Scientist: The target is a transport-associated protein from Planctomycetales: MEALAPACALVDHVHGLLSQSPHIAPRDLQVIADEGAVRLHGTVGSFFQKQMAQELLRRVDGVERIENLLQVNW

The starting design is an 85-residue minibinder: GIRAYVKDGEVVAEINGKKARFRSENPEYMKIIASFLKGVDEEFFSKEFILKMADRVLKEEIESEKEREKLLKGLSSMLDYLLEN

The predicted pose of the binder on its target:
Amino acid sequence: MEALAPACALVDHVHGLLSQSPHIAPRDLQVIADEGAVRLHGTVGSFFQKQMAQELLRRVDGVERIENLLQVNW
Amino acid sequence: GIRAYVKDGEVVAEINGKKARFRSENPEYMKIIASFLKGVDEEFFSKEFILKMADRVLKEEIESEKEREKLLKGLSSMLDYLLEN
């Protein structure tokens, strides 16, 4: 069975990118992708970090729209 | 990084022994500004980039263009002082 679909690879890439960033530091990060839209759930510590996640994803191939549902807990 | 919090009706932001203050008549706006500044790593980001990010955050959180412009002006002044050599 081929387990690798474009959406699954995109989710893994985005999740890794955000989780490894020292400028975002999300908690309980969940990434959901659907036909070029990426939806983010989880917790960050500031509004800067929430917006930073969105800015970082603007440069990722395959991300056409971002639904940023990260919660800010400061 | 920048330390930021709300105290005595003002946003207080400090770094490297410098302390800047900002006041808004709306307490909720001050909380947004303080929370925004708290996460900023000034060593990695220019004032211009920080203000671009702030503008985008404020557009999501505050409907009034007039209030957003006042907040951005105040934030810009704080950053001018805090990041001055």

Where do they meet?

Colleague: At the target's helical F47, F48, K50, Q51, M52, Q54, E55 and R58, and its loop residues H23, G45, S46, V72, N73 and W74. The binder mainly presents two helices and the loop between them. All structures and binding changes here are model predictions, not observations. Each mutant is compared with the parent, the best binder so far.

Scientist: A34, in the binder's first helix, rests against target W74. Is it true that A34->V binds more poorly than the parent?

Colleague: No, it is predicted to bind more strongly, and becomes the parent. V34 has no steady target contact, but binder I32 gains W74 and binder D41 settles against target H23. The benefit may be indirect, through a shift in the helix.

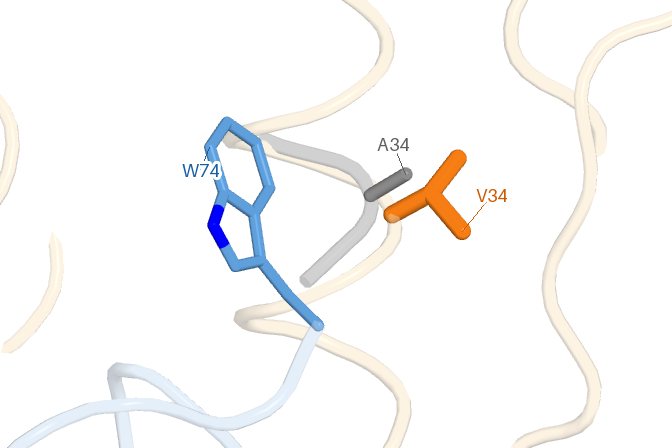
A34->V near target W74, with the old side chain gray, the new one orange and target residues blue. Only one of the repeated predictions is pictured each time, with dashes for its possible hydrogen bonds; the description keeps to bonds found in a majority of the models.

Scientist: Binder loop residue F44 touches target H23. Imagine F44->E: how would affinity compare?

Colleague: Predicted affinity is comparable, so the parent stays. Glutamate still touches H23, although binder D41 loses its hold there, hydrogen bond included. An aromatic ring seems dispensable at 44.

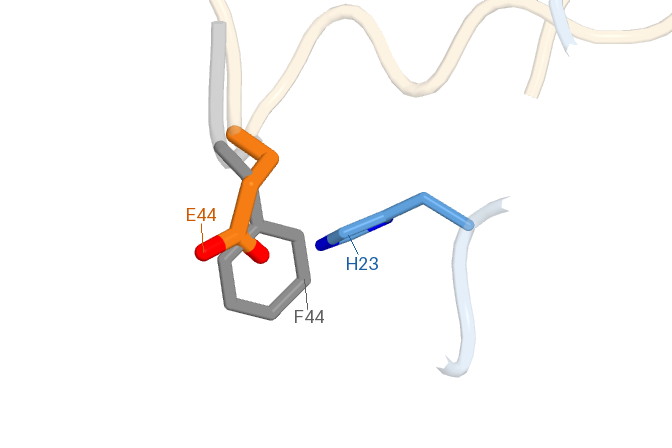
F44->E with target H23.

Scientist: M53, in the second helix, lies against target F48, Q51 and E55. Does M53->L gain or lose affinity?

Colleague: Neither, in the model, and methionine stays. Leucine keeps those neighbors and adds target M52, while binder R56 packs against E55. A similarly sized hydrophobic residue apparently serves in this parent.

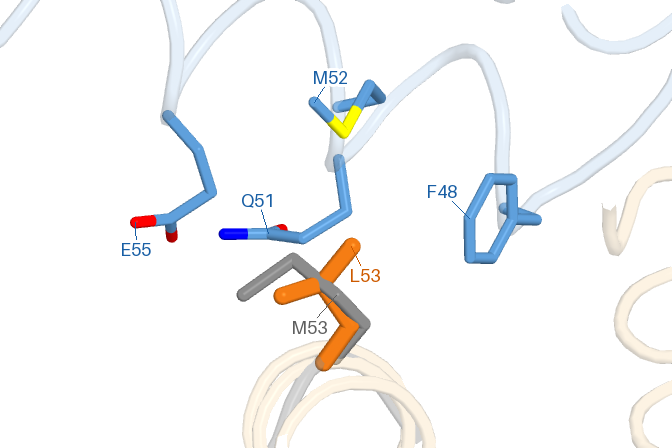
M53->L with target F48, Q51, M52 and E55.

Scientist: G39, in the first helix, only grazes target S46 and F48. Should G39->P be avoided?

Colleague: As a single change, yes: predicted binding drops. P39 and binder I50 meet F48, and binder S35 meets S46. But binder V40 leaves F48, and I32 and S35 leave target W74. The rigid proline may reseat the helix at a net cost.

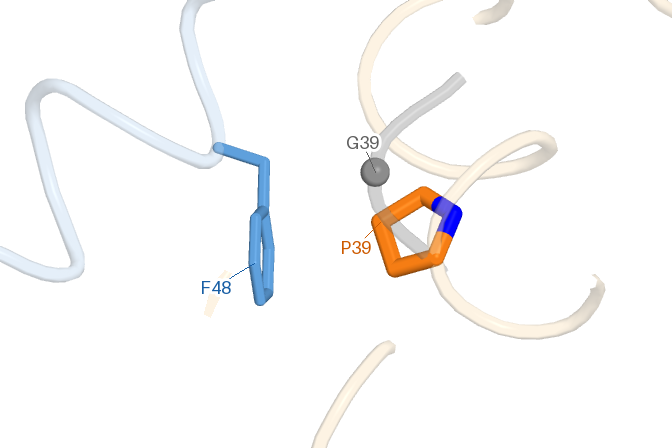
G39->P with target F48, the old binder overlaid on the new pose.

Scientist: Binder D41 touches and hydrogen-bonds to target H23. Does D41->Y bind more poorly?

Colleague: Yes, according to the prediction. Tyrosine touches H23 without the hydrogen bond, and binder I32 loses target W74. The bond alone is a doubtful explanation, since the F44->E mutant loses it without penalty.

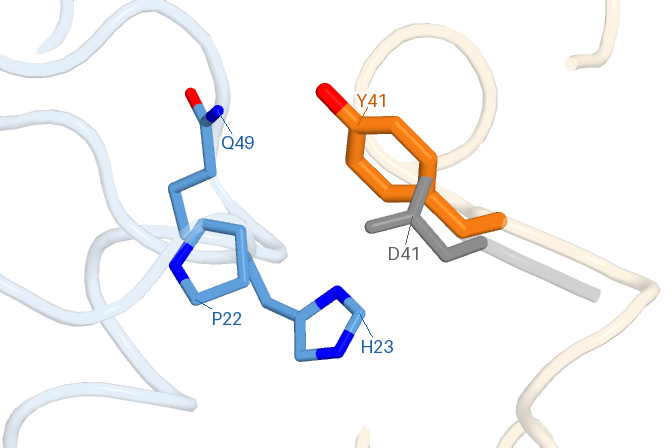
D41->Y with target P22, H23 and Q49.

Scientist: F49, in the second helix, covers target F48, M52 and E55. How would F49->M compare?

Colleague: Predicted affinity is far lower, and no reliable bound arrangement emerges. Methionine is hydrophobic too, but a flexible chain probably cannot replace a broad, flat ring on this patch.

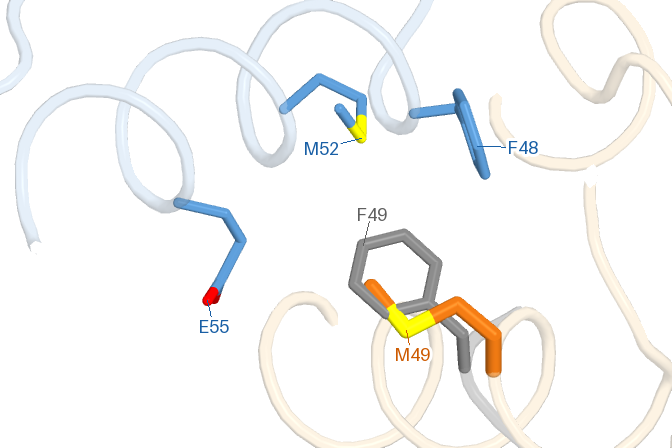
F49->M with target F48, M52 and E55.

Scientist: Binder F36, in the first helix, sits against target F47 and F48. Does F36->L gain or lose?

Colleague: It loses heavily in the model, which cannot place the binder with confidence. The two target rings may need an aromatic partner larger than leucine.

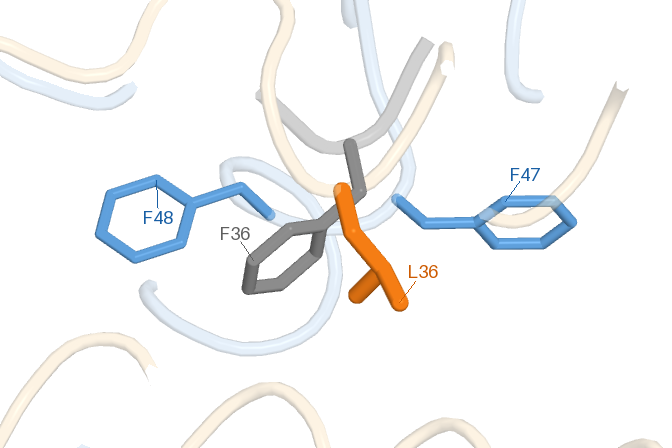
F36->L with target F47 and F48.

Scientist: Should F36->S, against the same two rings, be avoided?

Colleague: Yes, predicted binding falls sharply, again without a dependable pose. Small, polar serine would presumably leave that hydrophobic surface uncovered.

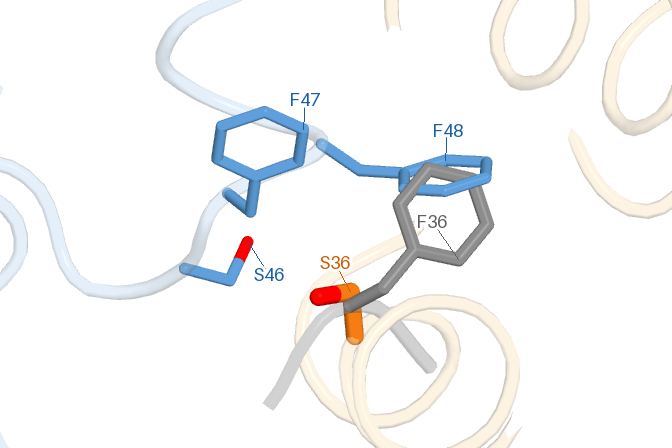
F36->S with target S46, F47 and F48.

Scientist: E60, in the second helix, just brushes target Q51. Is E60->W a poorer binder?

Colleague: Yes, it is expected to be weaker. Tryptophan hardly reaches Q51 either. Binder F44 gains target M52, but binder F45 loses target H23 and F48, and I32 loses W74. The extra bulk seems to disturb the fit without adding useful contact.

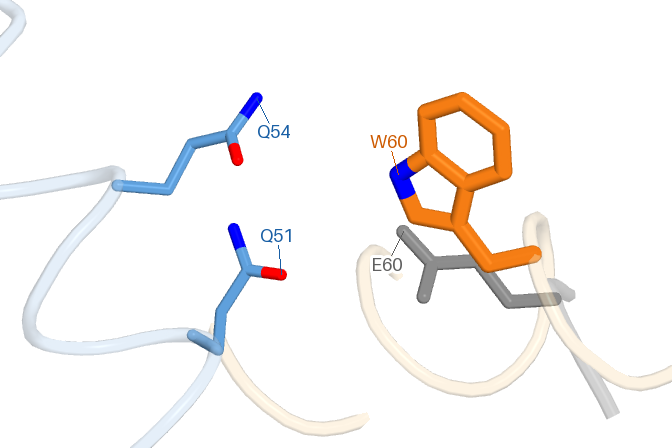
E60->W with target Q51 and Q54.

Scientist: Back to binder G39, at the edge of target S46 and F48. How would G39->E compare?

Colleague: Its computed affinity is much lower, with no trustworthy pose. A long, charged side chain may not fit so close to the start of the target helix.

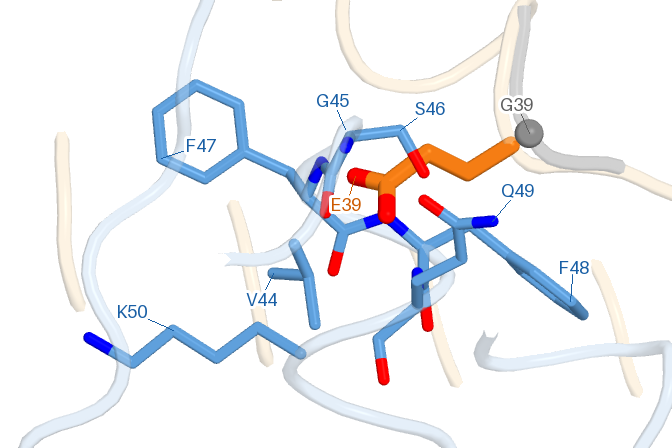
G39->E overlaid on the earlier pose, with target residues V44 through K50.

Scientist: And does the uncharged G39->Q gain or lose at that spot?

Colleague: It also loses greatly in the prediction, and its placement is uncertain. That points to size more than charge, consistent with compact proline costing less.

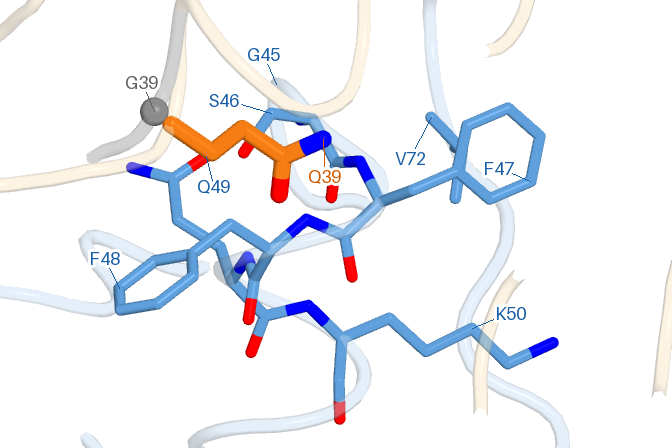
G39->Q overlaid on the earlier pose, with target G45 through K50 and V72.

Scientist: E28, early in the first helix, skims target W74. Should E28->A be avoided?

Colleague: Not necessarily; it is predicted to be neutral, and the parent stays. Alanine makes no steady contact. Binder I32 loses W74, and D41 and F45 lose packing on target H23, while binder F44 gains F48 and R56 gains E55. These shifts may offset each other.

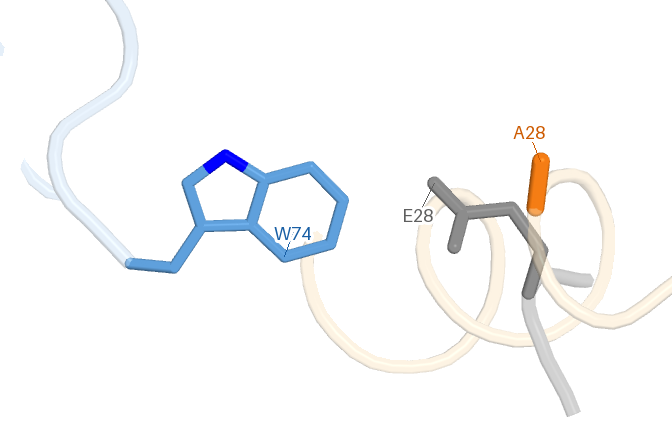
E28->A near target W74.

Scientist: Binder S35 touches target F47 and W74, and G39 still grazes S46 and F48. Does S35->D together with G39->P bind more poorly?

Colleague: No, the pair is predicted to bind more strongly and becomes the parent. D35 touches S46 and F47 and hydrogen-bonds to the F47 backbone, while P39 rests on F48. Binder P27 and E28 reach W74, and E28 also meets F47. Binder I32 leaves W74, V40 leaves F48, and D41 loses its bond to H23.

Aspartate plausibly caps the target helix, whose first turn offers free backbone NH groups. Since proline alone is unfavorable, D35 makes the difference beside it, but there is no prediction for D35 alone.

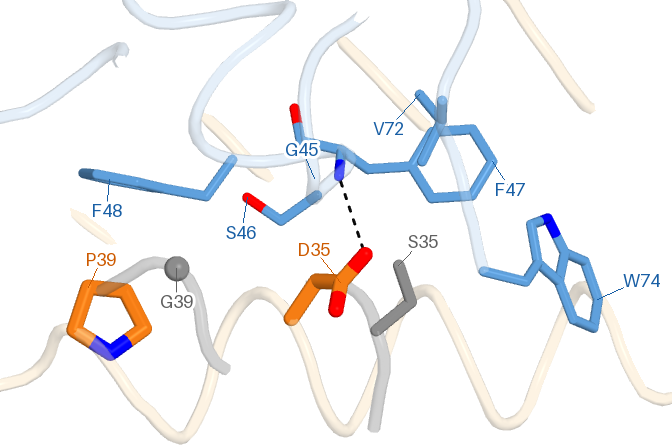
S35->D and G39->P with target G45, S46, F47, F48, V72 and W74.

Scientist: In this parent, binder M53 contacts target F48, Q51, M52 and E55. How would M53->L compare now?

Colleague: Predicted affinity is far lower, and no convincing complex forms. The same mutation is neutral in the previous parent, so context matters. Perhaps the adjusted fit needs methionine's flexibility, though the contacts do not settle it.

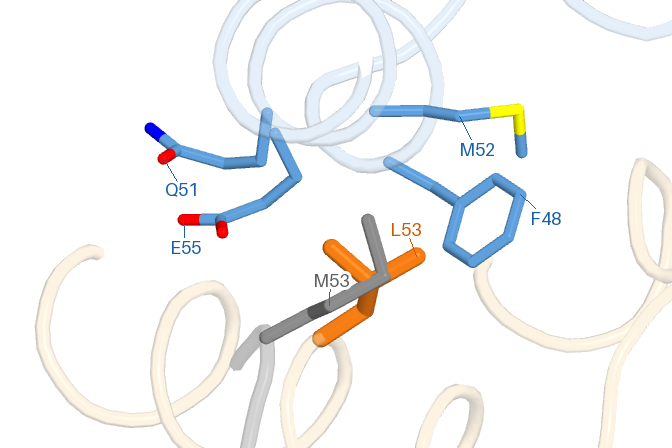
M53->L with target F48, Q51, M52 and E55.

Scientist: V57, in the second helix, touches target F47 and Q51. Does V57->A gain or lose?

Colleague: It gains predicted affinity and becomes the parent. Alanine keeps only Q51, but binder E60 now hydrogen-bonds to Q51. Binder F49 picks up target E55 as R56 stops packing against it. A smaller side chain may let the helix sit closer.

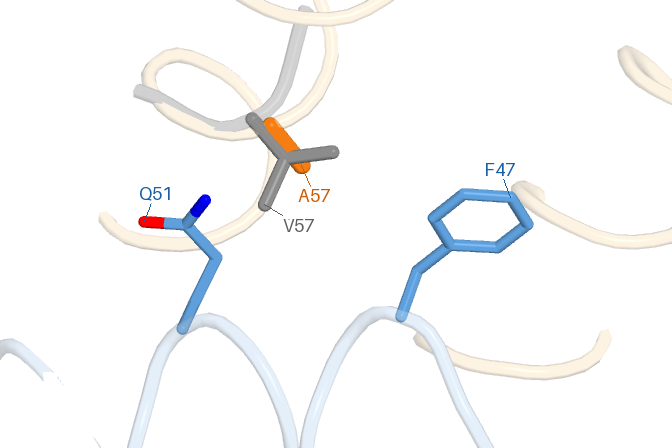
V57->A with target F47 and Q51.

Scientist: Binder F36 still lies against target F47 and F48. Should F36->L be avoided in this parent?

Colleague: Yes, modelled binding again drops steeply, leaving the pose unresolved. The apparent need for the ring holds in both backgrounds.

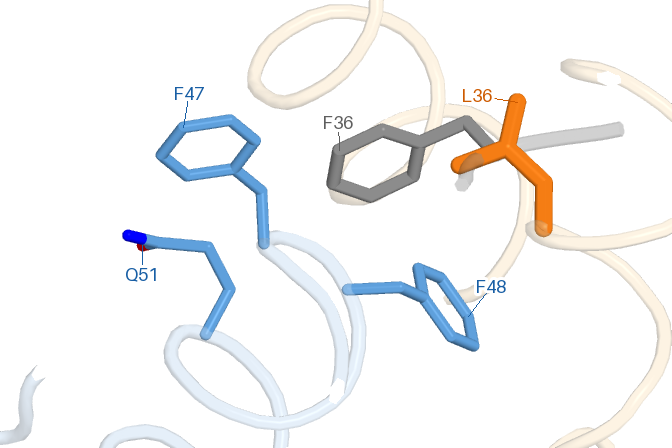
F36->L with target F47, F48 and Q51.

Scientist: Binder A57 touches target Q51. Does A57->F bind more poorly?

Colleague: Yes, far more poorly by prediction, with no credible docking. Alanine outranks valine, and valine's bulk is modest next to phenylalanine's, which suggests there is little room here.

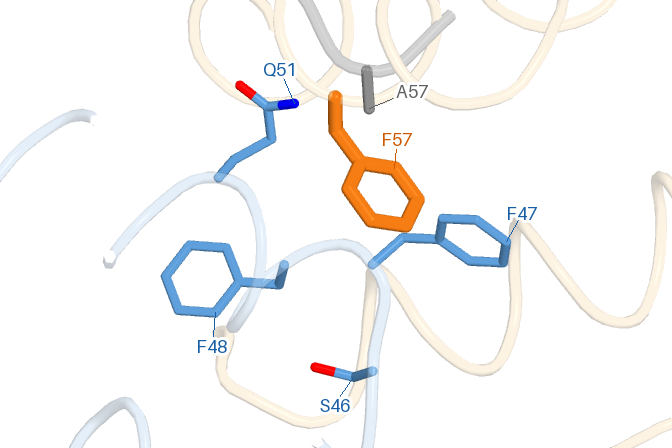
A57->F overlaid on the earlier pose, with target S46, F47, F48 and Q51.

Scientist: Binder F49 spans target F48, M52 and E55. How would F49->A compare?

Colleague: Expected affinity is much lower, and the model finds no secure placement. Removing the ring probably leaves a gap, and the methionine mutant suggests that hydrophobic character alone is insufficient.

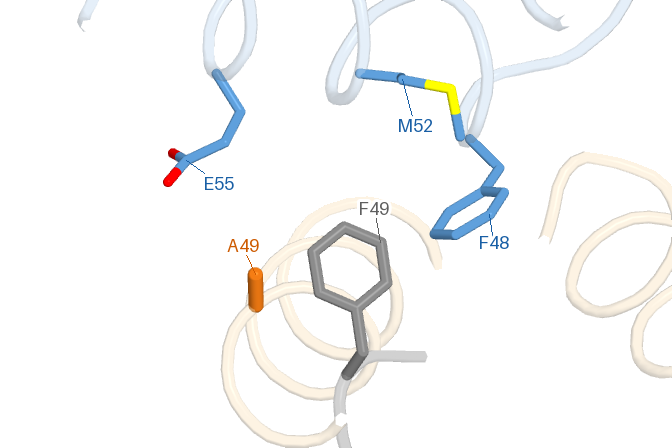
F49->A with target F48, M52 and E55.

Scientist: Binder M53 now lies against target Q51, M52 and E55. Does M53->H gain or lose?

Colleague: It loses a great deal of predicted affinity, with no reliable pose. A stiff, polar ring may be unable to follow a surface that flexible methionine fits.

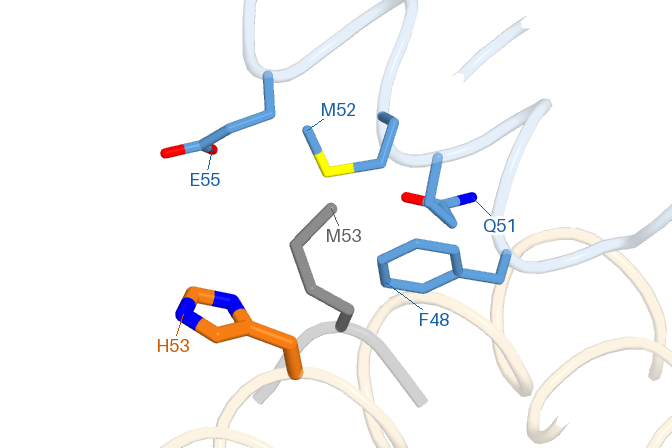
M53->H overlaid on the earlier pose, with target F48, Q51, M52 and E55.

Scientist: Which design is best overall?

Colleague: The one carrying A34->V, S35->D, G39->P and V57->A. It has a confidently modelled interface and is predicted to bind far better than the start: GIRAYVKDGEVVAEINGKKARFRSENPEYMKIIVDFLKPVDEEFFSKEFILKMADRALKEEIESEKEREKLLKGLSSMLDYLLEN

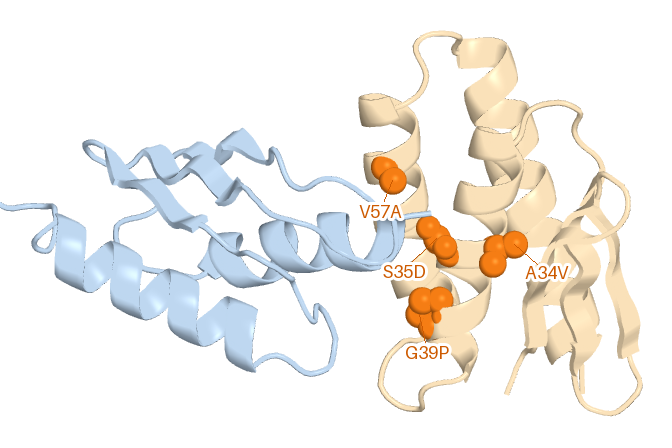
The final complex, with the target pale blue, the binder pale orange and the changed side chains as orange spheres.

Scientist: So what does this target want from a binder?

Colleague: The predictions favor a hydrophobic center, with phenylalanine at binder 36 against target F47 and F48, phenylalanine at 49 against F48 and M52, and flexible methionine at 53 beside Q51, M52 and E55. They favor aspartate at 35, bonded to the F47 backbone and accompanied by proline at 39, along with valine at 34 and small alanine at 57.

Around that center, binder P27, E28 and K31 cover target W74. Binder E60 hydrogen-bonds to Q51 and Q54, and binder R56 and E61 form salt bridges with target E55 and K50, respectively, though these contacts are not tested individually in the final design. Positions 28 and 44 look tolerant in an earlier parent.

The predictions argue against removing either central ring, long side chains at 39, proline there without D35, histidine at 53, and bulky aromatics at 41, 57 or 60. Leucine at 53 shows that a mutation neutral in one parent can be costly in the next.